# Fitting a minibinder to a parvulin-like PPIase

A phenylalanine sits in a loop of our target, a parvulin-like peptidyl-prolyl isomerase (PPIase), offering a flat, greasy ring to a 67-residue helical minibinder. Every structure and binding effect here is inferred by computation, not observed.

Target sequence: MADKIKASHILIATADGERSRSQLSAEDAEAKIKELKEELDNGADFGELAKANSDCPSGADGGDLGFFGPNDMVPSFGAAAFKLEKGEASDVVKTSFGFHLILRTG

Starting binder: SRRAREDLLMLLAIFEVNERASAEVARLVERGAPPEEILRALEENREAFGPPFEFLRRFIEERLLRQ

Predicted structure:
């Protein structure tokens, strides 16, 4: 098992999310991230979707979070990210921030 | 800028590293400390941040220290 991985993510924040600037309900945020997952499954570039849609500051750089260990992220995010193979994107992941897609890049 | 500081606070919350070290840096950001002081606090806690340290250091240098 890797001691650290490199990953990118897309966040669609909810209005009640931690430090959120979003006005989206959880329902609308979930619908949005599922739409992005469909676009990814149809061949869209993860980094471009992150730049266009992500509510995380990392979105400006394609969602890149660099390297992190299994306990360096909120638990549901870390668990999902560490199950991925290099090059694999996750299904939708829920955190206290909102909804995420995660792409392992290293 | 105020946007960069809000962004840094969000990043500190997303990276759930050492709680004490993260809170120390966040407190400085919230109090409006100079970017150099924020960076120094991050550097003094480098081991506590682990791999996320490099991401956070770069963010501070590019978004808070840049003129």
């Amino acid at each position: 098992m890797a001691d650290k991985i490199k990953a990118s993510h897309i966040l669609i924040a909810t209005a009640d999310g931690e430090r959120s600037r979003s006005q989206l309900s959880a329902e609308d945020a979930e619908a949005k991230i599922k739409e992005l997952k469909e676009e990814l499954d149809n061949g869209a570039d993860f980094g471009e979707l992150a730049k266009a849609n992500s509510d995380c500051p990392s979105g400006a750089d394609g969602g890149d979070l660099g390297f992190f260990g299994p306990n360096d992220m909120v638990p549901s995010f870390g668990a999902a990210a560490f199950k991925l193979e290099k090059g694999e994107a996750s299904d939708v992941v829920k955190t206290s921030f909102g909804f995420h897609l995660i792409l392992r890049t290293g | 800028s105020r946007r960069a500081r809000e962004d840094l606070l969000m990043l500190l919350a997303i990276f759930e590293v050492n709680e004490r070290a993260s809170a120390e840096v966040a407190r400085l950001v919230e109090r409006g400390a100079p970017p150099e002081e924020i960076l120094r606090a991050l550097e003094e806690n480098r081991e506590a941040f682990g791999p996320p340290f490099e991401f956070l250091r770069r963010f501070i240098e590019e978004r808070l220290l840049r003129q």

That phenylalanine is the target's F97. The binder's first helix runs past it and the target's P57, R19 and R21. The following binder loop meets the target's L65 and D72 to V74, while helix 4 reaches the target's F67. Each design is compared with the reference, the best binder so far, which is initially the starting sequence.

## The binder's loop and first helix

Are F15Y, E16D, E30D and P51T together expected to increase affinity?

Result: No; a large decrease is expected. In the binder's loop, Y15 adds a hydrogen bond to the target's L65 backbone, and D16 keeps the old contacts. In helix 4, T51 gains a hydrogen bond to the target's K4. The shorter D30 in helix 2, however, loses the salt bridge to the target's R19. That loss may outweigh the new bonds, though no single mutation can be blamed.

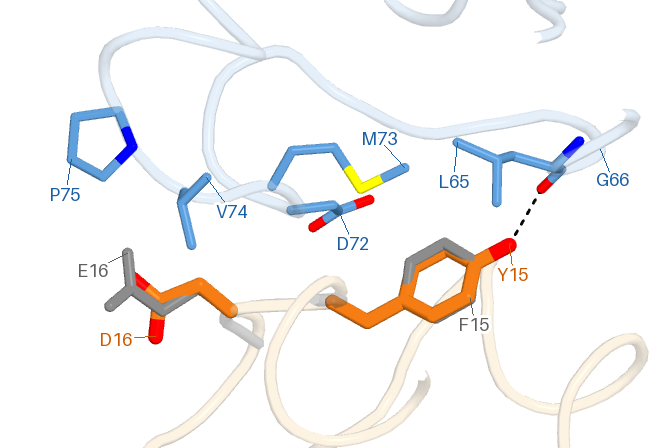
Binder mutations E16D and F15Y near the target's L65, D72, M73 and V74, with old side chains gray, new ones orange and target residues blue. Throughout, dashed lines are the polar contacts of just the one model drawn; the text follows the consensus of the predictions, so the two can differ.

Were the binder to carry E6Q and A13S, how would it fare?

Result: Likely on par with the reference, which stays. Neutral Q6 gives up helix 1's salt bridge to the target's R21, while S13 rests on the target's F97 as alanine does. The bridge seems dispensable in this pairing.

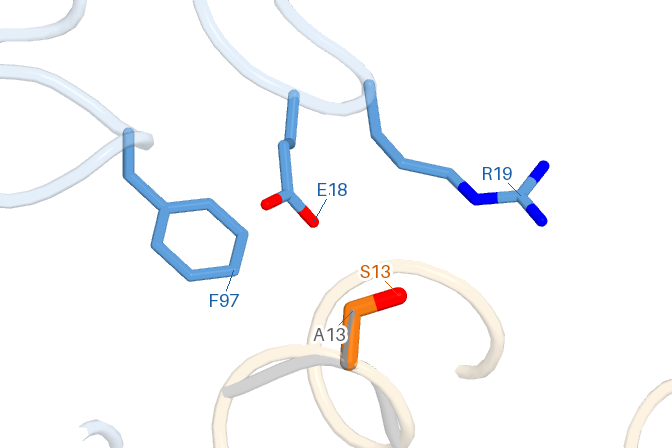
Binder mutation A13S beside the target's E18, R19 and F97.

If D7W went into the binder, would the complex be more or less stable?

Result: Much less stable, by prediction. Tryptophan lies against the target's P57, as aspartate does, and the binder's R3 no longer sits close to the like-charged target R21. Neither explains the drop; perhaps the ring is too bulky here.

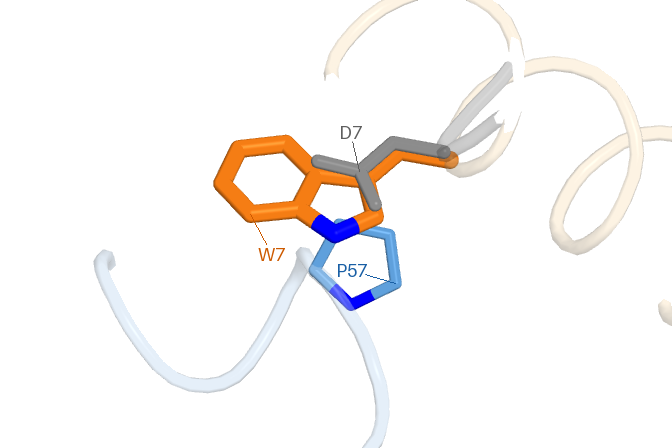
Binder mutation D7W beside the target's P57.

Evaluate A13V: better binder, worse binder, or equivalent?

Result: A worse binder is predicted. Valine keeps the contact with the target's F97 and adds one with its E18, but the binder's F15 leaves the target's L65. A branched, greasy side chain may nudge the end of helix 1 out of place.

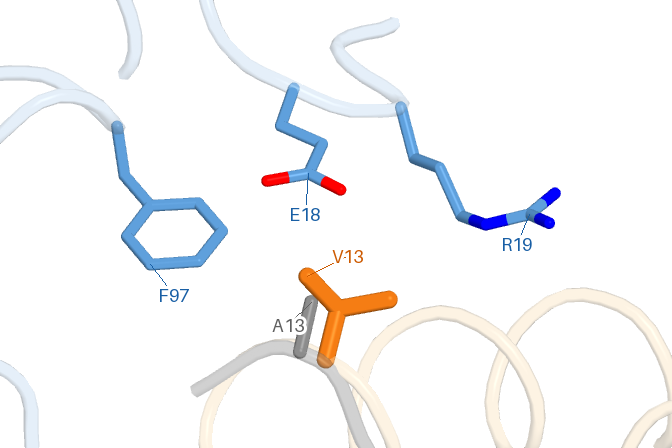
Binder mutation A13V among the target's E18, R19 and F97.

Is E16Q expected to increase affinity?

Result: No; little change is expected, and the reference stands. Like glutamate, glutamine lies against the target's M73 and V74 and keeps a backbone-to-backbone hydrogen bond with its D72. That bond needs no side-chain charge, which may explain the tolerance.

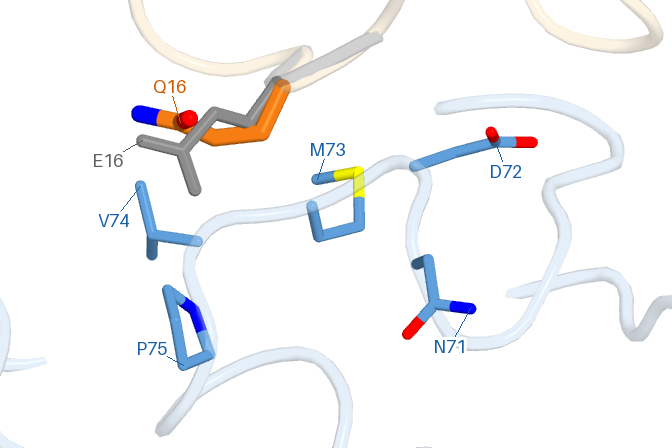
Binder mutation E16Q alongside the target's D72, M73 and V74.

## Around the target's arginines

How would a binder with L9A and E30R fare?

Result: Likely worse than the reference. Trimming the binder's L9 removes most of its contact with the target's R19, and reversing the charge at binder position 30 breaks the salt bridge to that same arginine. Either loss could be responsible.

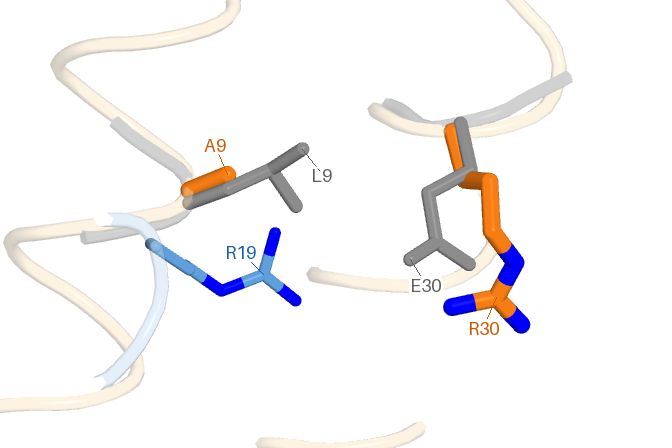
Binder mutations L9A and E30R around the target's R19.

With E6K, E16D, P51T and P52A, would the complex be more or less stable?

Result: Much less stable in the model. The binder's K6 cannot pair with the target's R21, although the binder's D7 takes over. D16 keeps its backbone bond but loses the target's V74. In helix 4, T51 trades the target's F67 for K4 and a hydrogen bond to D72, while A52 loses its hold on D72. The binder's F15 also leaves the target's L65, so the damage may be spread widely.

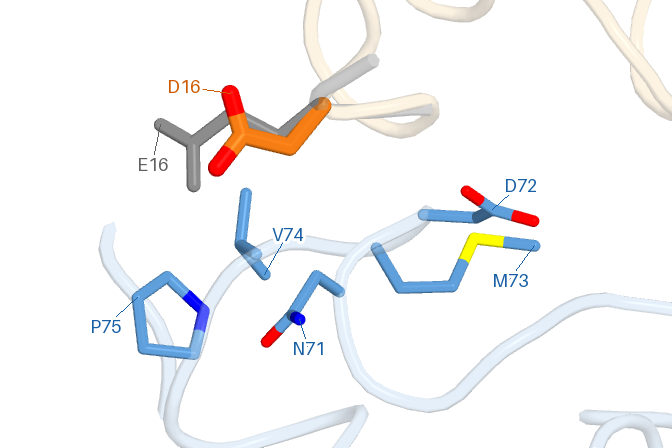
Binder mutation E16D near the target's D72, M73 and V74.

Evaluate R3Y, D7N, L9E and E30H: better, worse, or equivalent?

Result: A far worse binder is predicted. The original residues meet the target's R21, P57 and R19, but the new design cannot be placed reliably, leaving no contacts to compare. Removing two acids near these arginines may contribute.

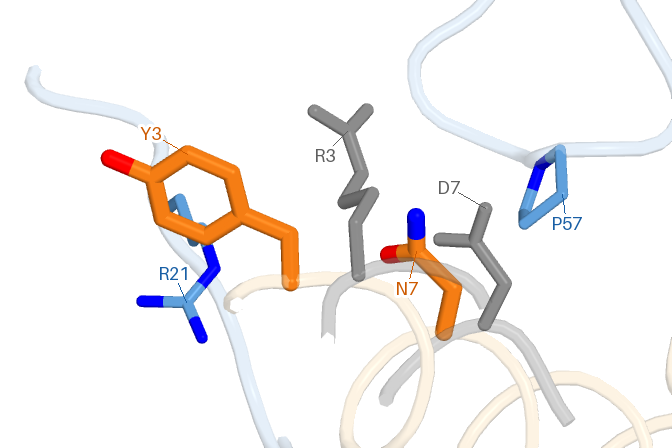
Binder mutations R3Y and D7N with the target's R21 and P57.

## The surface between F97 and M73

Should R3F, D7E, I14M and F59L raise affinity?

Result: No; a steep fall is expected. The binder's F3 and E7 still touch the target's R21 and P57, while L59 loses a marginal contact with P57. M14 reaches beyond the target's F97 to H9 and M73 and forms a backbone bond with V74. Yet the binder's E6 loses its salt bridge, and its F15 leaves the target's L65. Local gains may come at the expense of the overall fit.

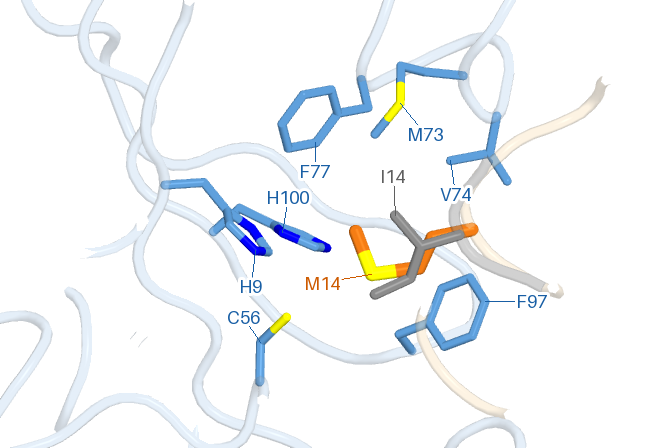
Binder mutation I14M among the target's H9, M73, V74 and F97.

Were the binder to carry I14L alone, how would it fare?

Result: Likely better than the reference, which it replaces. Leucine keeps isoleucine's contact with the target's F97, adds M73 and forms a backbone hydrogen bond with V74. The binder's M10 now reaches the target's F97 too. Moving the branch one carbon outward probably suits this nonpolar surface.

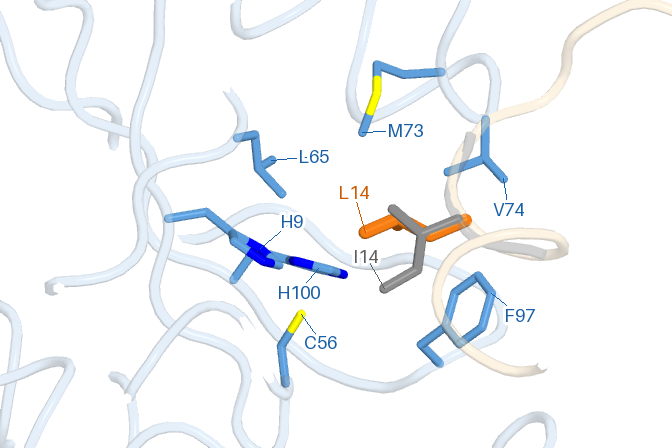
Binder mutation I14L with the target's M73, V74 and F97.

If A13D and E16D went in, would the complex be more or less stable?

Result: More stable, by prediction, and both mutations are carried forward. The binder's D13 stays against the target's F97 and gains a salt bridge to R19, despite the like charge of nearby E18. D16 keeps glutamate's contacts. The new bridge is the plausible cause, though the pair is not separated.

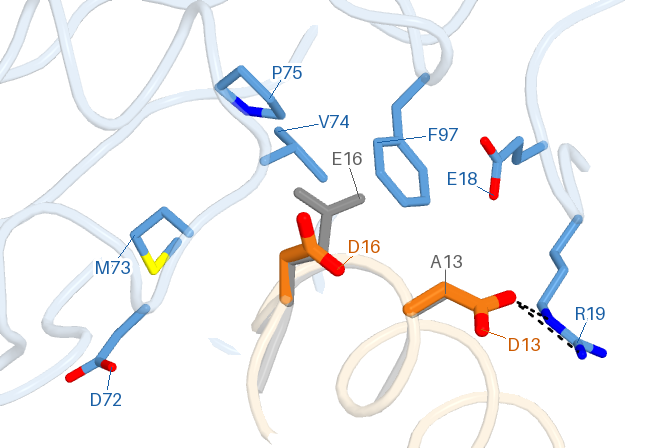
Binder mutations A13D and E16D near the target's E18, R19, F97, D72 and M73.

## Nonpolar contacts across the interface

Evaluate F15Y with P52Y: better, worse, or equivalent?

Result: A much worse binder is predicted, with no trustworthy binding arrangement. In the reference, F15 lies on the target's L65 and M73, and P52 on its F68 and D72. An added hydroxyl or a large ring might crowd these spots. Both designs containing F15Y fare badly, but neither isolates it.

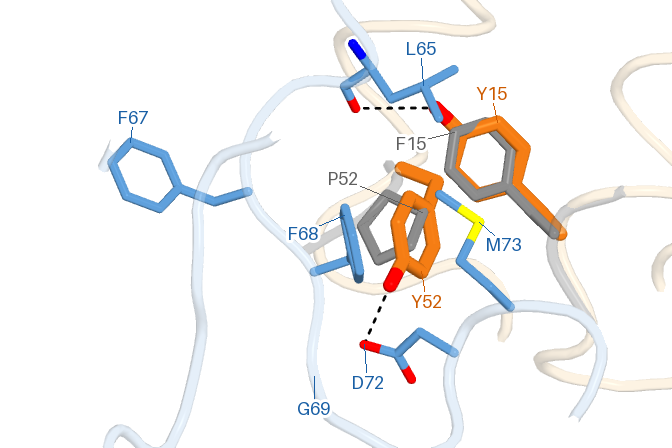
Binder mutations F15Y and P52Y near the target's L65, F68, D72 and M73.

Are M10A and D16E expected to increase affinity?

Result: No; a large decrease is expected. In helix 1, M10 spans the target's R19, C56 and F97, whereas alanine only grazes R19 and F97. E16 keeps aspartate's contacts, so the lost methionine packing is the likelier cause.

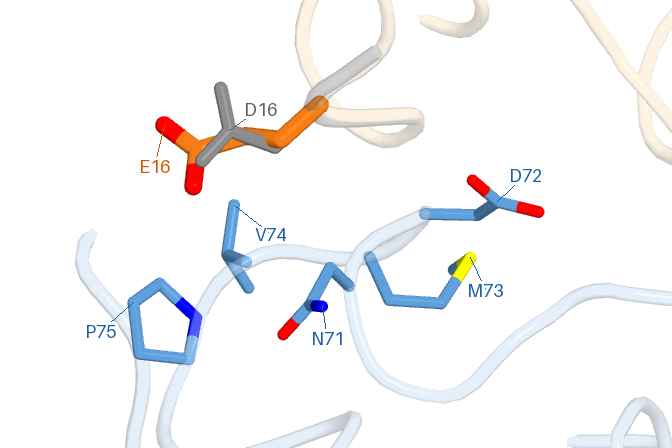
Binder mutation D16E alongside the target's D72, M73 and V74.

How would the binder fare with M10F, L28A, L56F and L65I?

Result: Likely better than the reference, and all four are carried forward. F10 keeps methionine's partners and adds the target's L11 and P57. The other mutations, in binder helices 2 and 4, make no lasting target contact. The broad ring probably fills the site better, although changes within the binder could also help. The binder's L14 loses its backbone bond to the target's V74, so that bond seems optional.

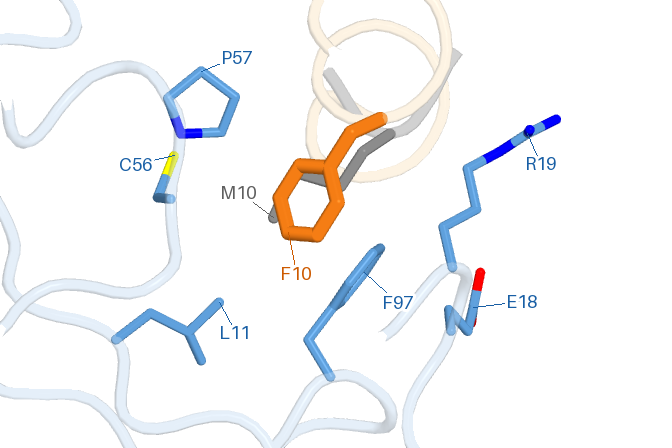
Binder mutation M10F among the target's L11, R19, C56, P57 and F97.

Would P52A make the complex more or less stable?

Result: About equally stable in the model, so proline stays. Alanine gives up the packing on the target's F68 and D72, only brushing F67 and D72, while the binder's L14 regains its backbone bond. The proline's contacts appear modest in value, or their loss is offset.

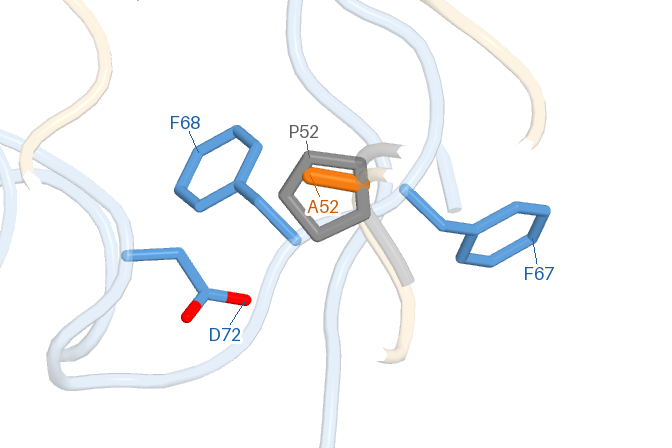
Binder mutation P52A near the target's F67, F68 and D72.

## The loop and the outer surface

Evaluate D16Q: better, worse, or equivalent?

Result: An equivalent binder is predicted, and D16 remains. Glutamine keeps the backbone bond to the target's D72 and the packing on M73 and V74. Once more, charge seems to matter little here.

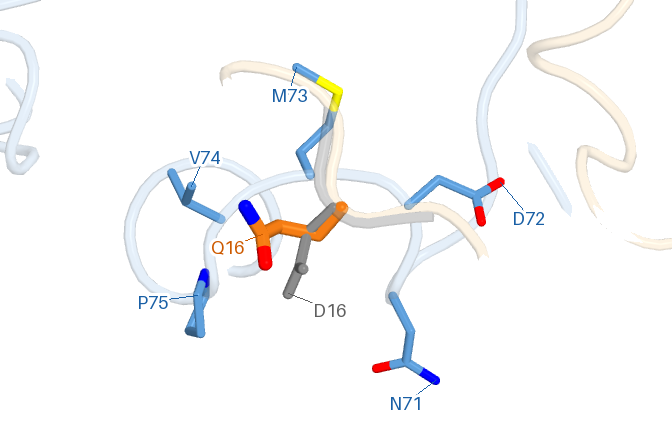
Binder mutation D16Q beside the target's D72, M73 and V74.

Should L14V, V17R, P52L and F55H increase affinity?

Result: No; a large decrease is expected, and the binder's placement becomes uncertain. Valine shortens the side chain that meets the target's M73 and F97, and histidine puts a polar ring where F55 covers the target's L65. R17 and L52 add bulk near the target's D72. Any of these could contribute.

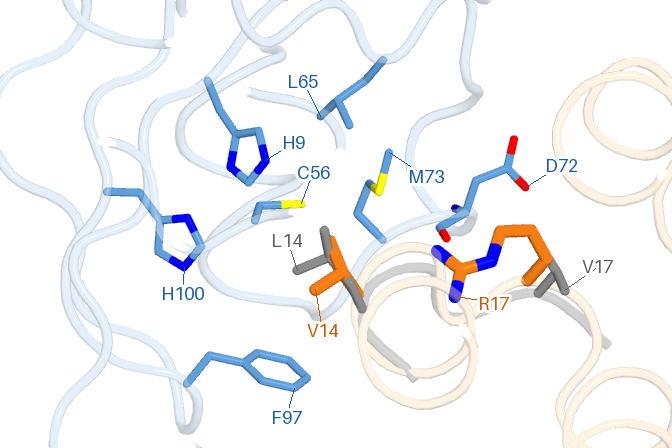
Binder mutations L14V and V17R near the target's D72, M73 and F97.

Were the binder to carry N18D, E24R, R27E and P34S, how would it fare?

Result: Likely on par with the reference, which is kept. These positions, in the binder's loops and helix 2, have no sustained target contact before or after, which probably explains the indifference.

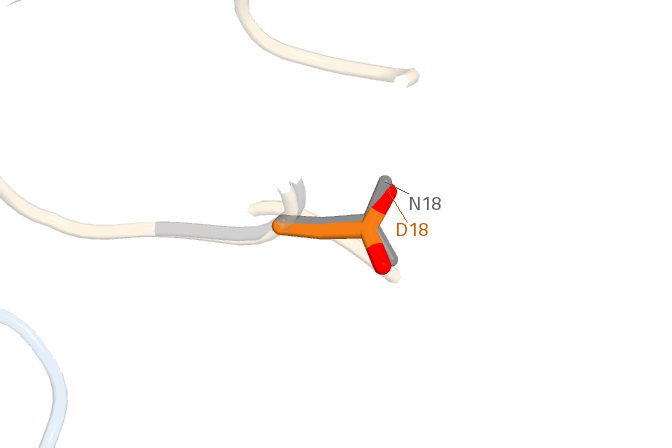
Binder mutation N18D, with no target residue near enough to draw.

## What this target wants

The best design carries M10F, A13D, I14L, E16D, L28A, L56F and L65I. It is predicted to bind far better than the start, with a confidently modelled interface.

Final binder: SRRAREDLLFLLDLFDVNERASAEVARAVERGAPPEEILRALEENREAFGPPFEFFRRFIEERLIRQ

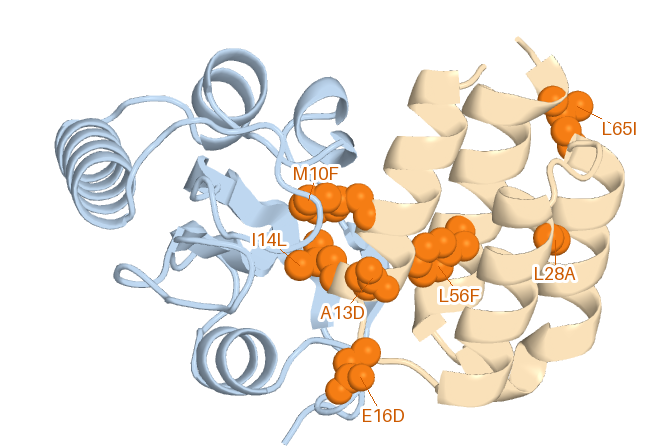
The final complex, with the target pale blue, the binder pale orange and side chains that differ from the start as orange spheres.

The predictions favor a nonpolar center: a large side chain such as phenylalanine at binder position 10, spanning the target's L11, C56, P57 and F97, and leucine at 14, against the target's M73 and F97. The best design also keeps F15 and F55 on the target's L65.

Around that center, they favor partners for the target's R19: aspartate at binder position 13, with L9 and E30 left in place. Binder position 16 bonds through its backbone and accepts aspartate, glutamate or glutamine, while 52 tolerates alanine.

The predictions argue against tryptophan at binder position 7 and valine at 13. Alanine at 10 and tyrosine at 15 are also suspect, although they appear only alongside other mutations. Above all, avoid buying new contacts at the cost of existing ones: every design seen to pull the binder's F15 off the target's L65 is predicted to bind worse.